Nanobody replacements against a Bacillus DUF3892 protein

The target is a DUF3892 domain-containing protein from Bacillus: MEVEYLVGVQKNAFGEIMNFQTSSGRIISYRKAVQEIEDGLLSGYDLIPSHQSLPRIHAINMDNGLMNELPPF

The starting nanobody, numbered sequentially along its chain, is: QVQLVESGGGLVQAGGSLRLSCTASGRTSGILFMAWFRQAPGKEREFLATVILTLDTTYYMDSVKGRFTISRDKGKNTVYLQMDSLKPEDTAVYYCTALQPGERLRLYWGQGTQVTVSS

Folding the sequences together gives this model.
């Protein structure tokens, strides 16, 4: 398996990320992205625990909120 | 490290056209996407257009779709933003960005180029 990266986002009306596009073109849910980060298929991300919800995805060593700077698709 | 240099900005009358260029230099292998953003005075930066280099796919913000075209020179790390039917509200500093993996995932920004559209 080759390591992939998140390259795009789809957000709901409240600005919450619902889906990502990966560097190979797959469209995956937020929950699937969390699982793939845990499984090592997506590289360069941390998961920040959140109370009773899915963890936040954070790009390692990025200062500027990379997830909010990904292009929408 | 990647360095991004924008060029092609300037003063143009409403209805006119400009073509911006952005060239990535340095350690440019593996860039995942390049994109254009802009920031008008007193406003937040807004996304305009992107090309995802691994997919050769482009996406546009709705407000510029049909007027702006992003393209790239395949085999080079240069992207272009063709801007047609320019309006005074397009006046802003235009920034190029690039996302690159490596030991660390990095989003690089250029210095910006001013575009001014007079009425």
């Amino acid at each position: 398996m080759e390591v992939e990266y998140l390259v795009g986002v789809q957000k709901n009306a409240f600005g919450e990320i619902m889906n990502f596009q990966t560097s190979s073109g797959r469209i995956i849910s937020y929950r699937k992205a969390v699982q793939e980060i845990e499984d090592g298929l997506l590289s360069g991300y941390d998961l920040i625990p959140s109370h009773q919800s899915l963890p936040r995805i954070h790009a390692i060593n990025m200062d500027n909120g990379l997830m909010n700077e990904l292009p929408p698709f | 490290q990647v360095q991004l240099v924008e060029s092609g900005g300037g003063l143009v009358q409403a209805g006119g056209s400009l073509r911006l260029s952005c060239t990535a230099s340095g350690r440019t292998s593996g860039i995942l996407f390049m994109a254009w953003f802009r920031q008008a005075p007193g406003k937040e930066r807004e996304f305009l257009a992107t090309v995802i280099l691994t997919l050769d796919t482009t996406y546009y913000m709705d407000s510029v779709k049909g007027r702006f075209t992003i393209s790239r020179d395949k085999g080079k790390n240069t992207v272009y933003l063709q801007m047609d039917s320019l309006k005074p509200e397009d006046t802003a500093v235009y920034y190029c960005t690039a996302l690159q993996p490596g030991e660390r995932l990095r989003l690089y920004w250029g210095q910006g180029t001013q575009v001014t559209v007079s009425s």

All structures and outcomes here come from computed predictions, not from measurements.

The first candidate changes the binder's Pro101 to Asp, in the CDR3 loop. In predicted binding, the starting design has a large advantage and remains the current lead. Pro101 rests against the target's Tyr5, whereas the Asp candidate has no reliable pose. A negative charge is probably a poor partner for that aromatic ring.

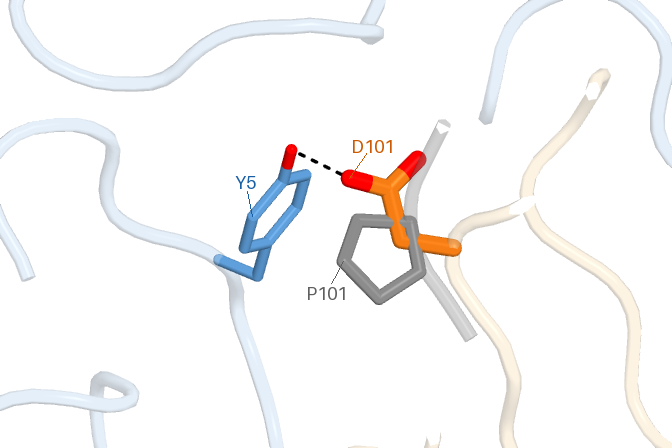
Pro101 to Asp beside the target's Tyr5, with the old side chain gray, the new one orange and target residues blue. Here and below, any dashes link polar atoms that lie close in one sampled model; the text follows the consensus of the predictions, so the two can differ.

The next candidate combines Leu105 to Pro and Leu107 to Arg in CDR3. The modelled interface is plausibly less stable, and the pair is dropped. Pro105 keeps the target's Tyr5 but exchanges Tyr45 and Leu66 for Gly44. Arg107 trades packing against the target's Leu66 and Glu69 for contact with Met62 and a hydrogen bond to the Glu69 backbone. New contacts elsewhere, from binder Leu32 to target Ser23 and binder Gly102 to target Tyr5, evidently do not compensate.

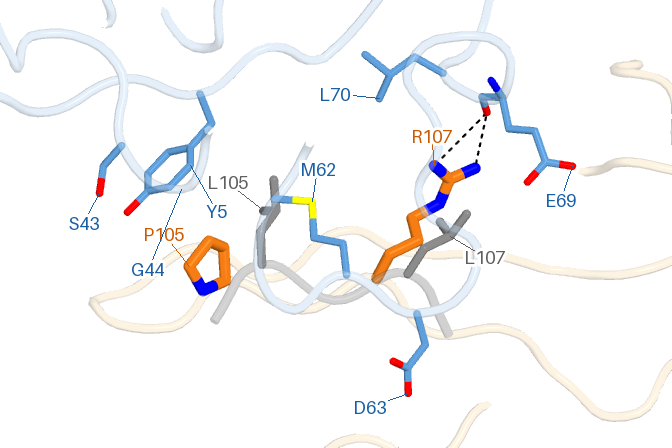
Leu105 to Pro and Leu107 to Arg, with target residues including Tyr5, Gly44, Met62 and Glu69.

After Phe33 to Tyr in CDR1 and Tyr59 to Thr in CDR2, predicted affinity is lower, so neither is kept. Phe33 lies against the target's nonpolar Val7, Leu70 and Pro71, while Tyr59 hydrogen-bonds to its Gln21 and touches Phe73. The candidate cannot be placed confidently. Either the added hydroxyl at 33 or the lost reach at 59 could be responsible.

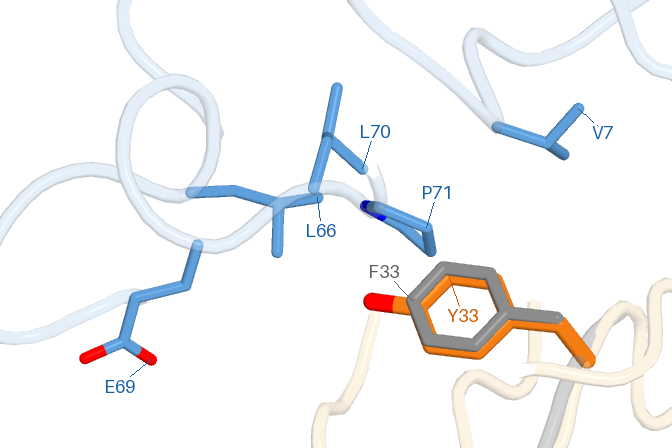
Phe33 to Tyr, with the target's Val7, Leu70 and Pro71.

Setting Leu107 to Pro against the current lead gives the lead a large predicted binding advantage. Leucine contacts the target's Leu66 and Glu69, but the proline candidate finds no dependable pose. Proline reaches less far and restricts the backbone, which may distort CDR3.

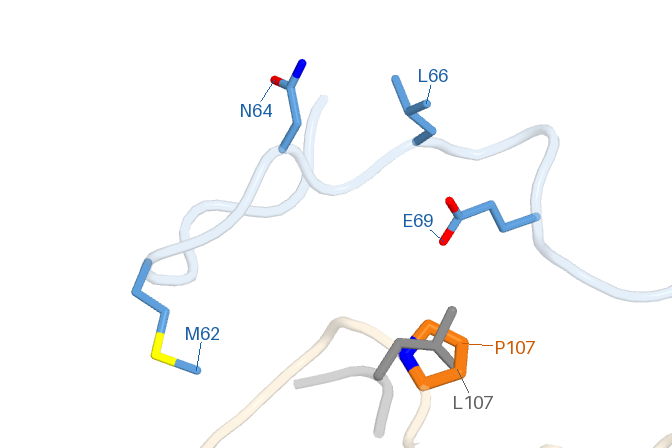
Leu107 to Pro, with the target's Met62, Leu66 and Glu69.

With Phe33 to Leu and Tyr59 to Phe, the computed interface is plausibly less stable, and the lead stands. The smaller Leu33 holds the target's Val7 and Pro71 but loses Leu70. Phe59 touches the target's Pro72 and Phe73 but has no hydroxyl to bond with Gln21. Either loss could matter.

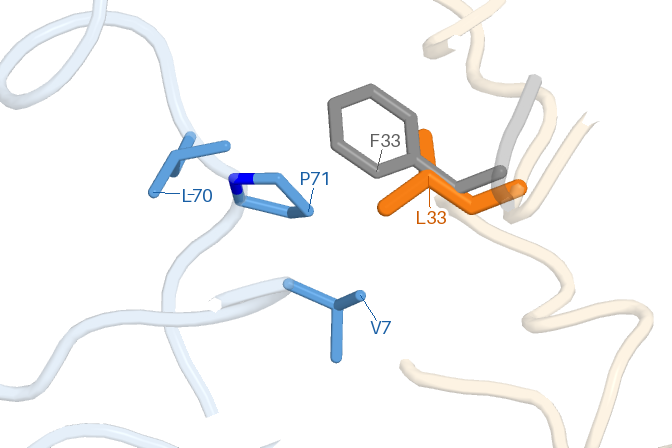
Phe33 to Leu, with the target's Val7, Leu70 and Pro71.

After Leu99 to Lys in CDR3, expected affinity is much lower, and the replacement is discarded. Leu99 meets the target's Leu66, while the lysine candidate has no trustworthy pose. Putting a charge in this greasy spot probably costs favorable contact with water.

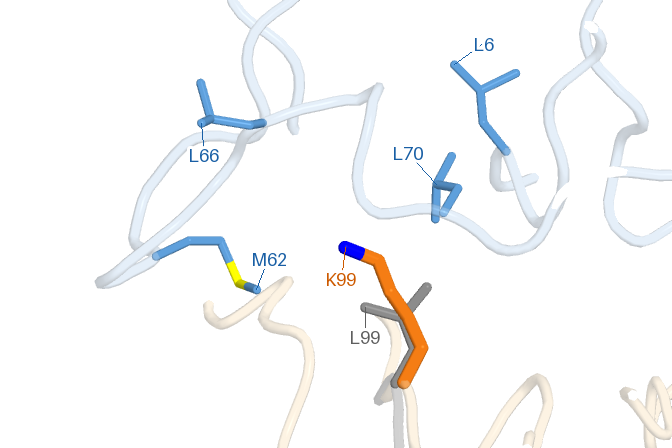
Leu99 to Lys, with the target's Leu6, Leu66 and Leu70.

Comparing Arg104 to Leu plus Arg106 to Ser, both in CDR3, with the current lead gives the candidate the predicted binding advantage. Both are carried forward. Leu104 touches the target's Asn61 just as arginine did. Arg106 only grazed the target's Met62, and Ser106 has no consistent partner in this model. The contacts explain neither the gain nor which replacement supplies it.

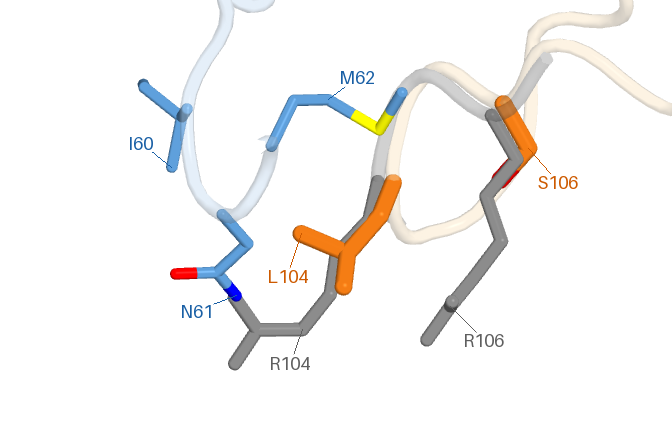
Arg104 to Leu and Arg106 to Ser, with the target's Ile60, Asn61 and Met62.

The modelled interface after Leu105 to Val is plausibly far less stable, so leucine stays. It spans the target's Tyr5, Tyr45 and Leu66, whereas the valine candidate cannot be positioned reliably. Valine is also nonpolar, but may be too short to bridge that patch.

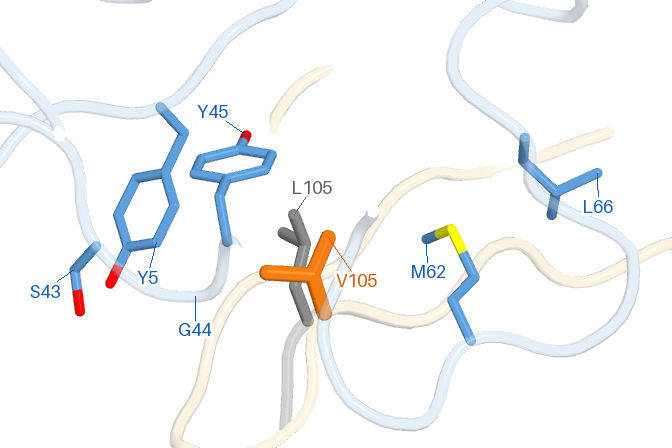
Leu105 to Val, with the target's Tyr5, Tyr45 and Leu66.

After Ile52 to Met in CDR2, predicted affinity is lower, and the lead is unchanged. Both side chains touch the target's Val7, but the binder's Tyr59 loses its hydrogen bond to target Gln21. The longer methionine may disturb its neighbors while preserving its own contact.

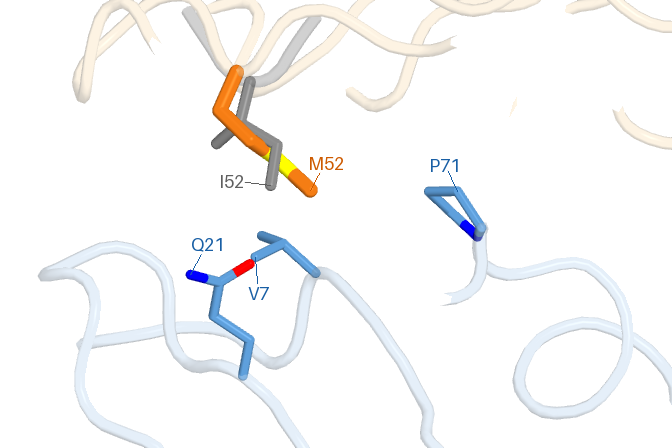
Ile52 to Met, with the target's Val7, Gln21 and Pro71.

Leu105 to Asp, weighed against the current lead, leaves the lead far ahead in predicted binding. No convincing pose emerges. Leucine's partners on the target, Tyr5, Tyr45 and Leu66, form a largely nonpolar surface that likely offers little to a short, charged side chain.

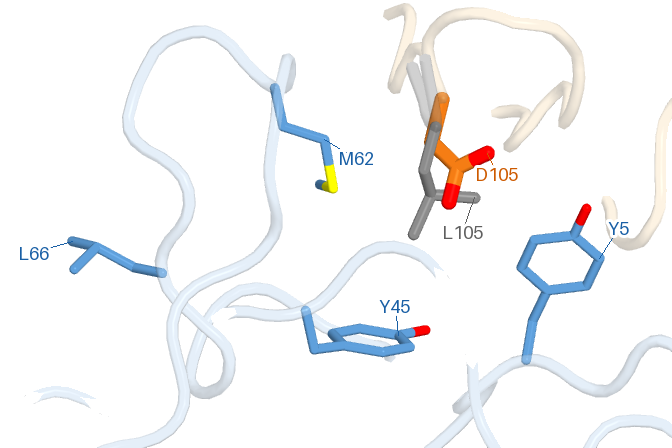
Leu105 to Asp, with the target's Tyr5, Tyr45 and Leu66.

With Thr50 to Val in CDR2 and Leu105 to Phe, the computed interface is plausibly much less stable, and both are dropped. Thr50 normally touches the target's Pro71, and Leu105 its tyrosine patch, but this candidate's placement is uncertain. Phenylalanine may be too bulky, though the loss of the threonine hydroxyl could also be the cause.

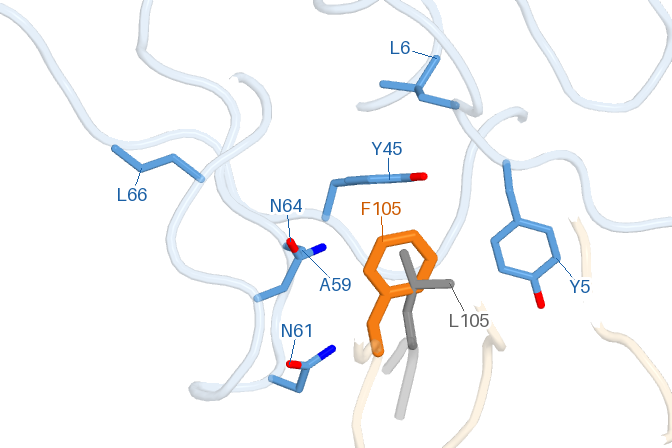
Leu105 to Phe, with target residues including Tyr5, Tyr45 and Leu66.

After Leu107 to Arg alone, predicted affinity is higher, and this candidate becomes the current lead. Leucine now lies against the target's Met62, Leu66 and Glu69. Arginine keeps Met62 and hydrogen-bonds to the Glu69 backbone, which apparently outweighs the binder's Leu99, Leu105 and position 107 all losing touch with target Leu66. This suggests Pro105 was the liability in the earlier pair, although the background has since changed.

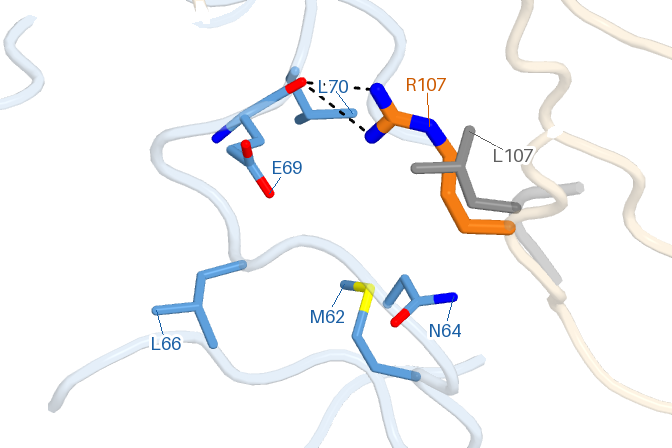
Leu107 to Arg, with the target's Met62, Leu66 and Glu69.

Between Tyr59 to Pro and the current lead, predicted binding favors the lead. Tyrosine bonds to the target's Gln21 and rests on Phe73, while proline only brushes Pro72. Both the ring's reach and its hydroxyl are gone, which likely explains the decline.

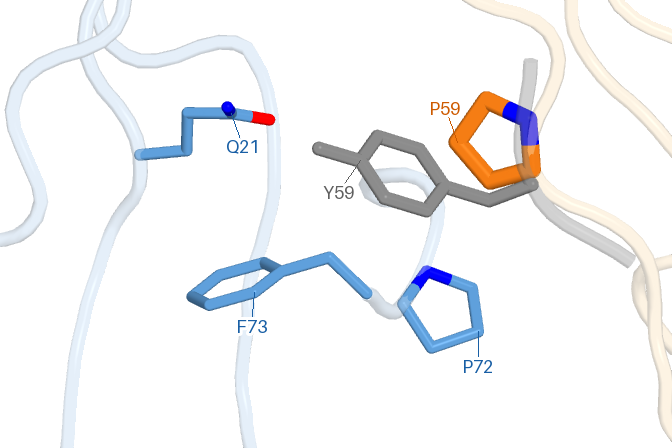
Tyr59 to Pro, with the target's Gln21, Pro72 and Phe73.

The modelled interface after Leu55 to Ile in CDR2 is plausibly more stable, and the replacement is carried forward. Both residues contact the target's Ser24 and Gly25, but the binder's neighboring Thr54 now also packs against target Ser23. Isoleucine branches closer to the backbone and may settle the loop more snugly.

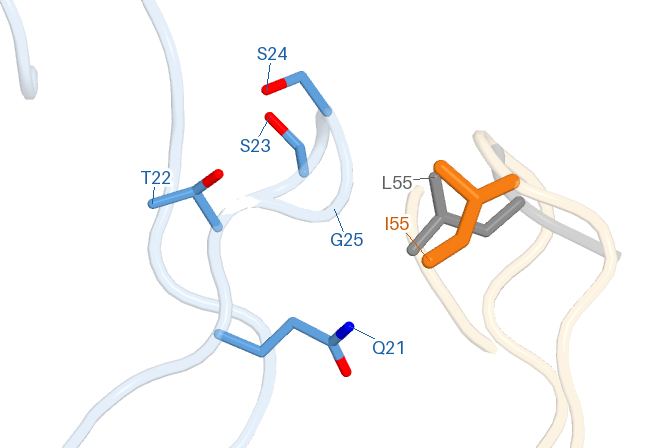
Leu55 to Ile, with the target's Ser23, Ser24 and Gly25.

After Arg107 to Leu, expected affinity is lower, so arginine stays. Leucine regains packing with the target's Leu66 and Glu69 and keeps Met62, but cannot make the hydrogen bond to the Glu69 backbone. This reversal supports the inference that the bond is worth more than the extra packing.

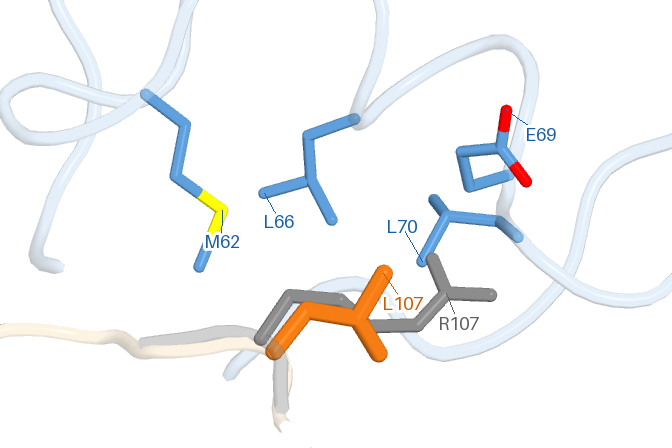
Arg107 to Leu, with the target's Met62, Leu66 and Glu69.

Thr54 to Val in CDR2, compared with the current lead, gives the lead a large predicted binding advantage. Valine still touches the target's Ser23, but the hydrogen bond to that residue's backbone disappears. Because the two side chains are nearly the same shape, the hydroxyl is the likely difference.

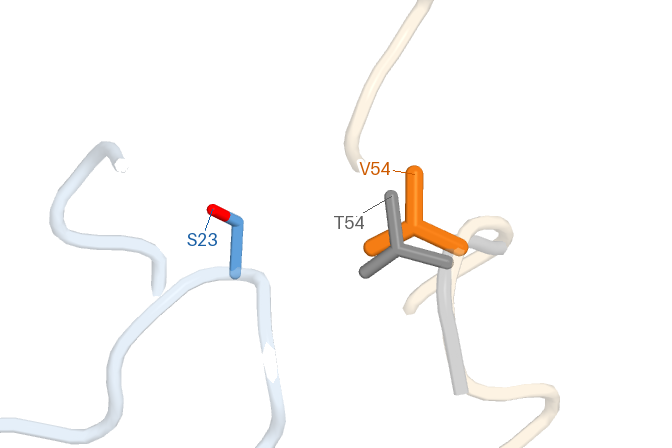
Thr54 to Val, with the target's Ser23.

With Leu32 to Asn in CDR1 and Thr54 to Asp, the computed interface is plausibly far less stable, and neither is kept. The candidate has no credible pose. Polar asparagine may suit the target's Tyr5 and Val7 less well than leucine does, and aspartate lacks the hydroxyl that could donate a hydrogen bond to the target's Ser23 backbone. The two effects cannot be separated.

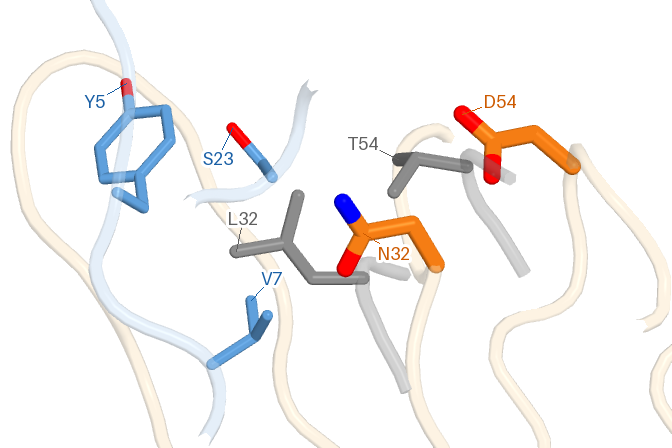
Leu32 to Asn and Thr54 to Asp, laid onto the earlier design's pose, with the target's Tyr5, Val7 and Ser23.

After Pro101 to Ile, predicted affinity is about the same, and the lead keeps proline. Both residues lean on the target's Tyr5. Considered alongside the aspartate result, this suggests that a nonpolar surface matters more here than proline's rigidity.

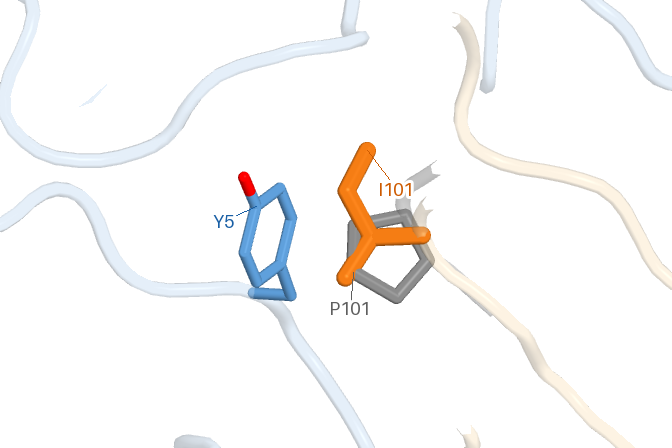
Pro101 to Ile, with the target's Tyr5.

Against Thr50 to Met plus Pro101 to Lys, the current lead holds the advantage in predicted binding. Met50 and Lys101 preserve the contacts with the target's Pro71 and Tyr5, respectively. The binder's Ile52 and Leu104 newly reach target Gln21 and Ile60, but its Ser106 loses a hydrogen bond to target Asn61 that the lead has by now acquired. That loss may contribute, though neither replacement can be singled out.

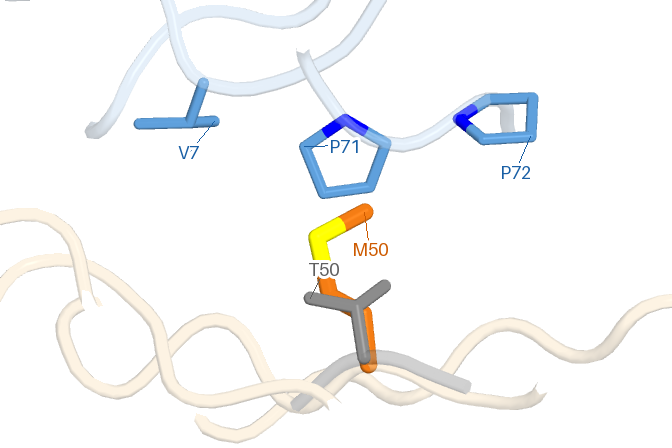
Thr50 to Met, with the target's Val7, Pro71 and Pro72.

The best design overall carries Leu55 to Ile, Arg104 to Leu, Arg106 to Ser and Leu107 to Arg. It is predicted to bind far better than the start, with a confidently modelled interface. Its sequence is: QVQLVESGGGLVQAGGSLRLSCTASGRTSGILFMAWFRQAPGKEREFLATVILTIDTTYYMDSVKGRFTISRDKGKNTVYLQMDSLKPEDTAVYYCTALQPGELLSRYWGQGTQVTVSS

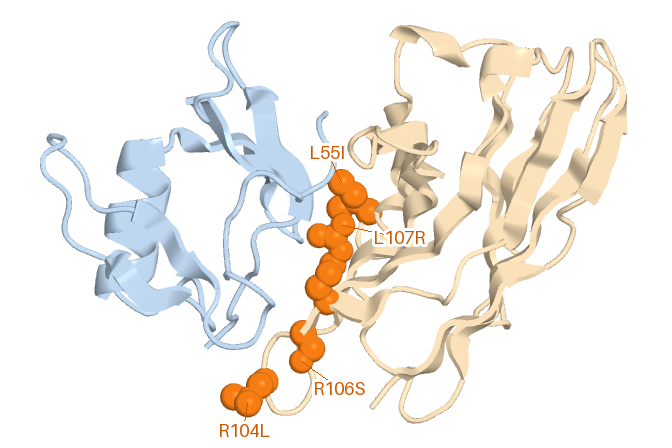
The whole final complex, with the target pale blue, the binder pale orange and side chains that differ from the start as orange spheres.

For this target, the predictions favor a well-fitted nonpolar center. The binder's Leu32, Phe33 and Ile52 cover target Val7, its Phe33, Phe47 and Thr50 meet target Pro71, and its Leu105 spans target Tyr5 and Tyr45. Binder position 101 accepts proline or isoleucine against target Tyr5, while isoleucine is preferred to leucine at 55, beside target Ser24 and Gly25.

Around that center, the models favor side chains able to make specific hydrogen bonds: binder Thr54 to the target's Ser23 backbone, Tyr59 to its Gln21, and Arg107 to its Glu69 backbone. The framework's Arg45 forms a salt bridge with target Glu69, though it is never varied. Binder Leu104 and Ser106, supported only as a pair, both engage target Asn61.

The predictions argue against lysine at binder position 99, aspartate at 101 or 105, valine at 105, methionine at 52, proline at 59 or 107, and removing the hydroxyl at 54.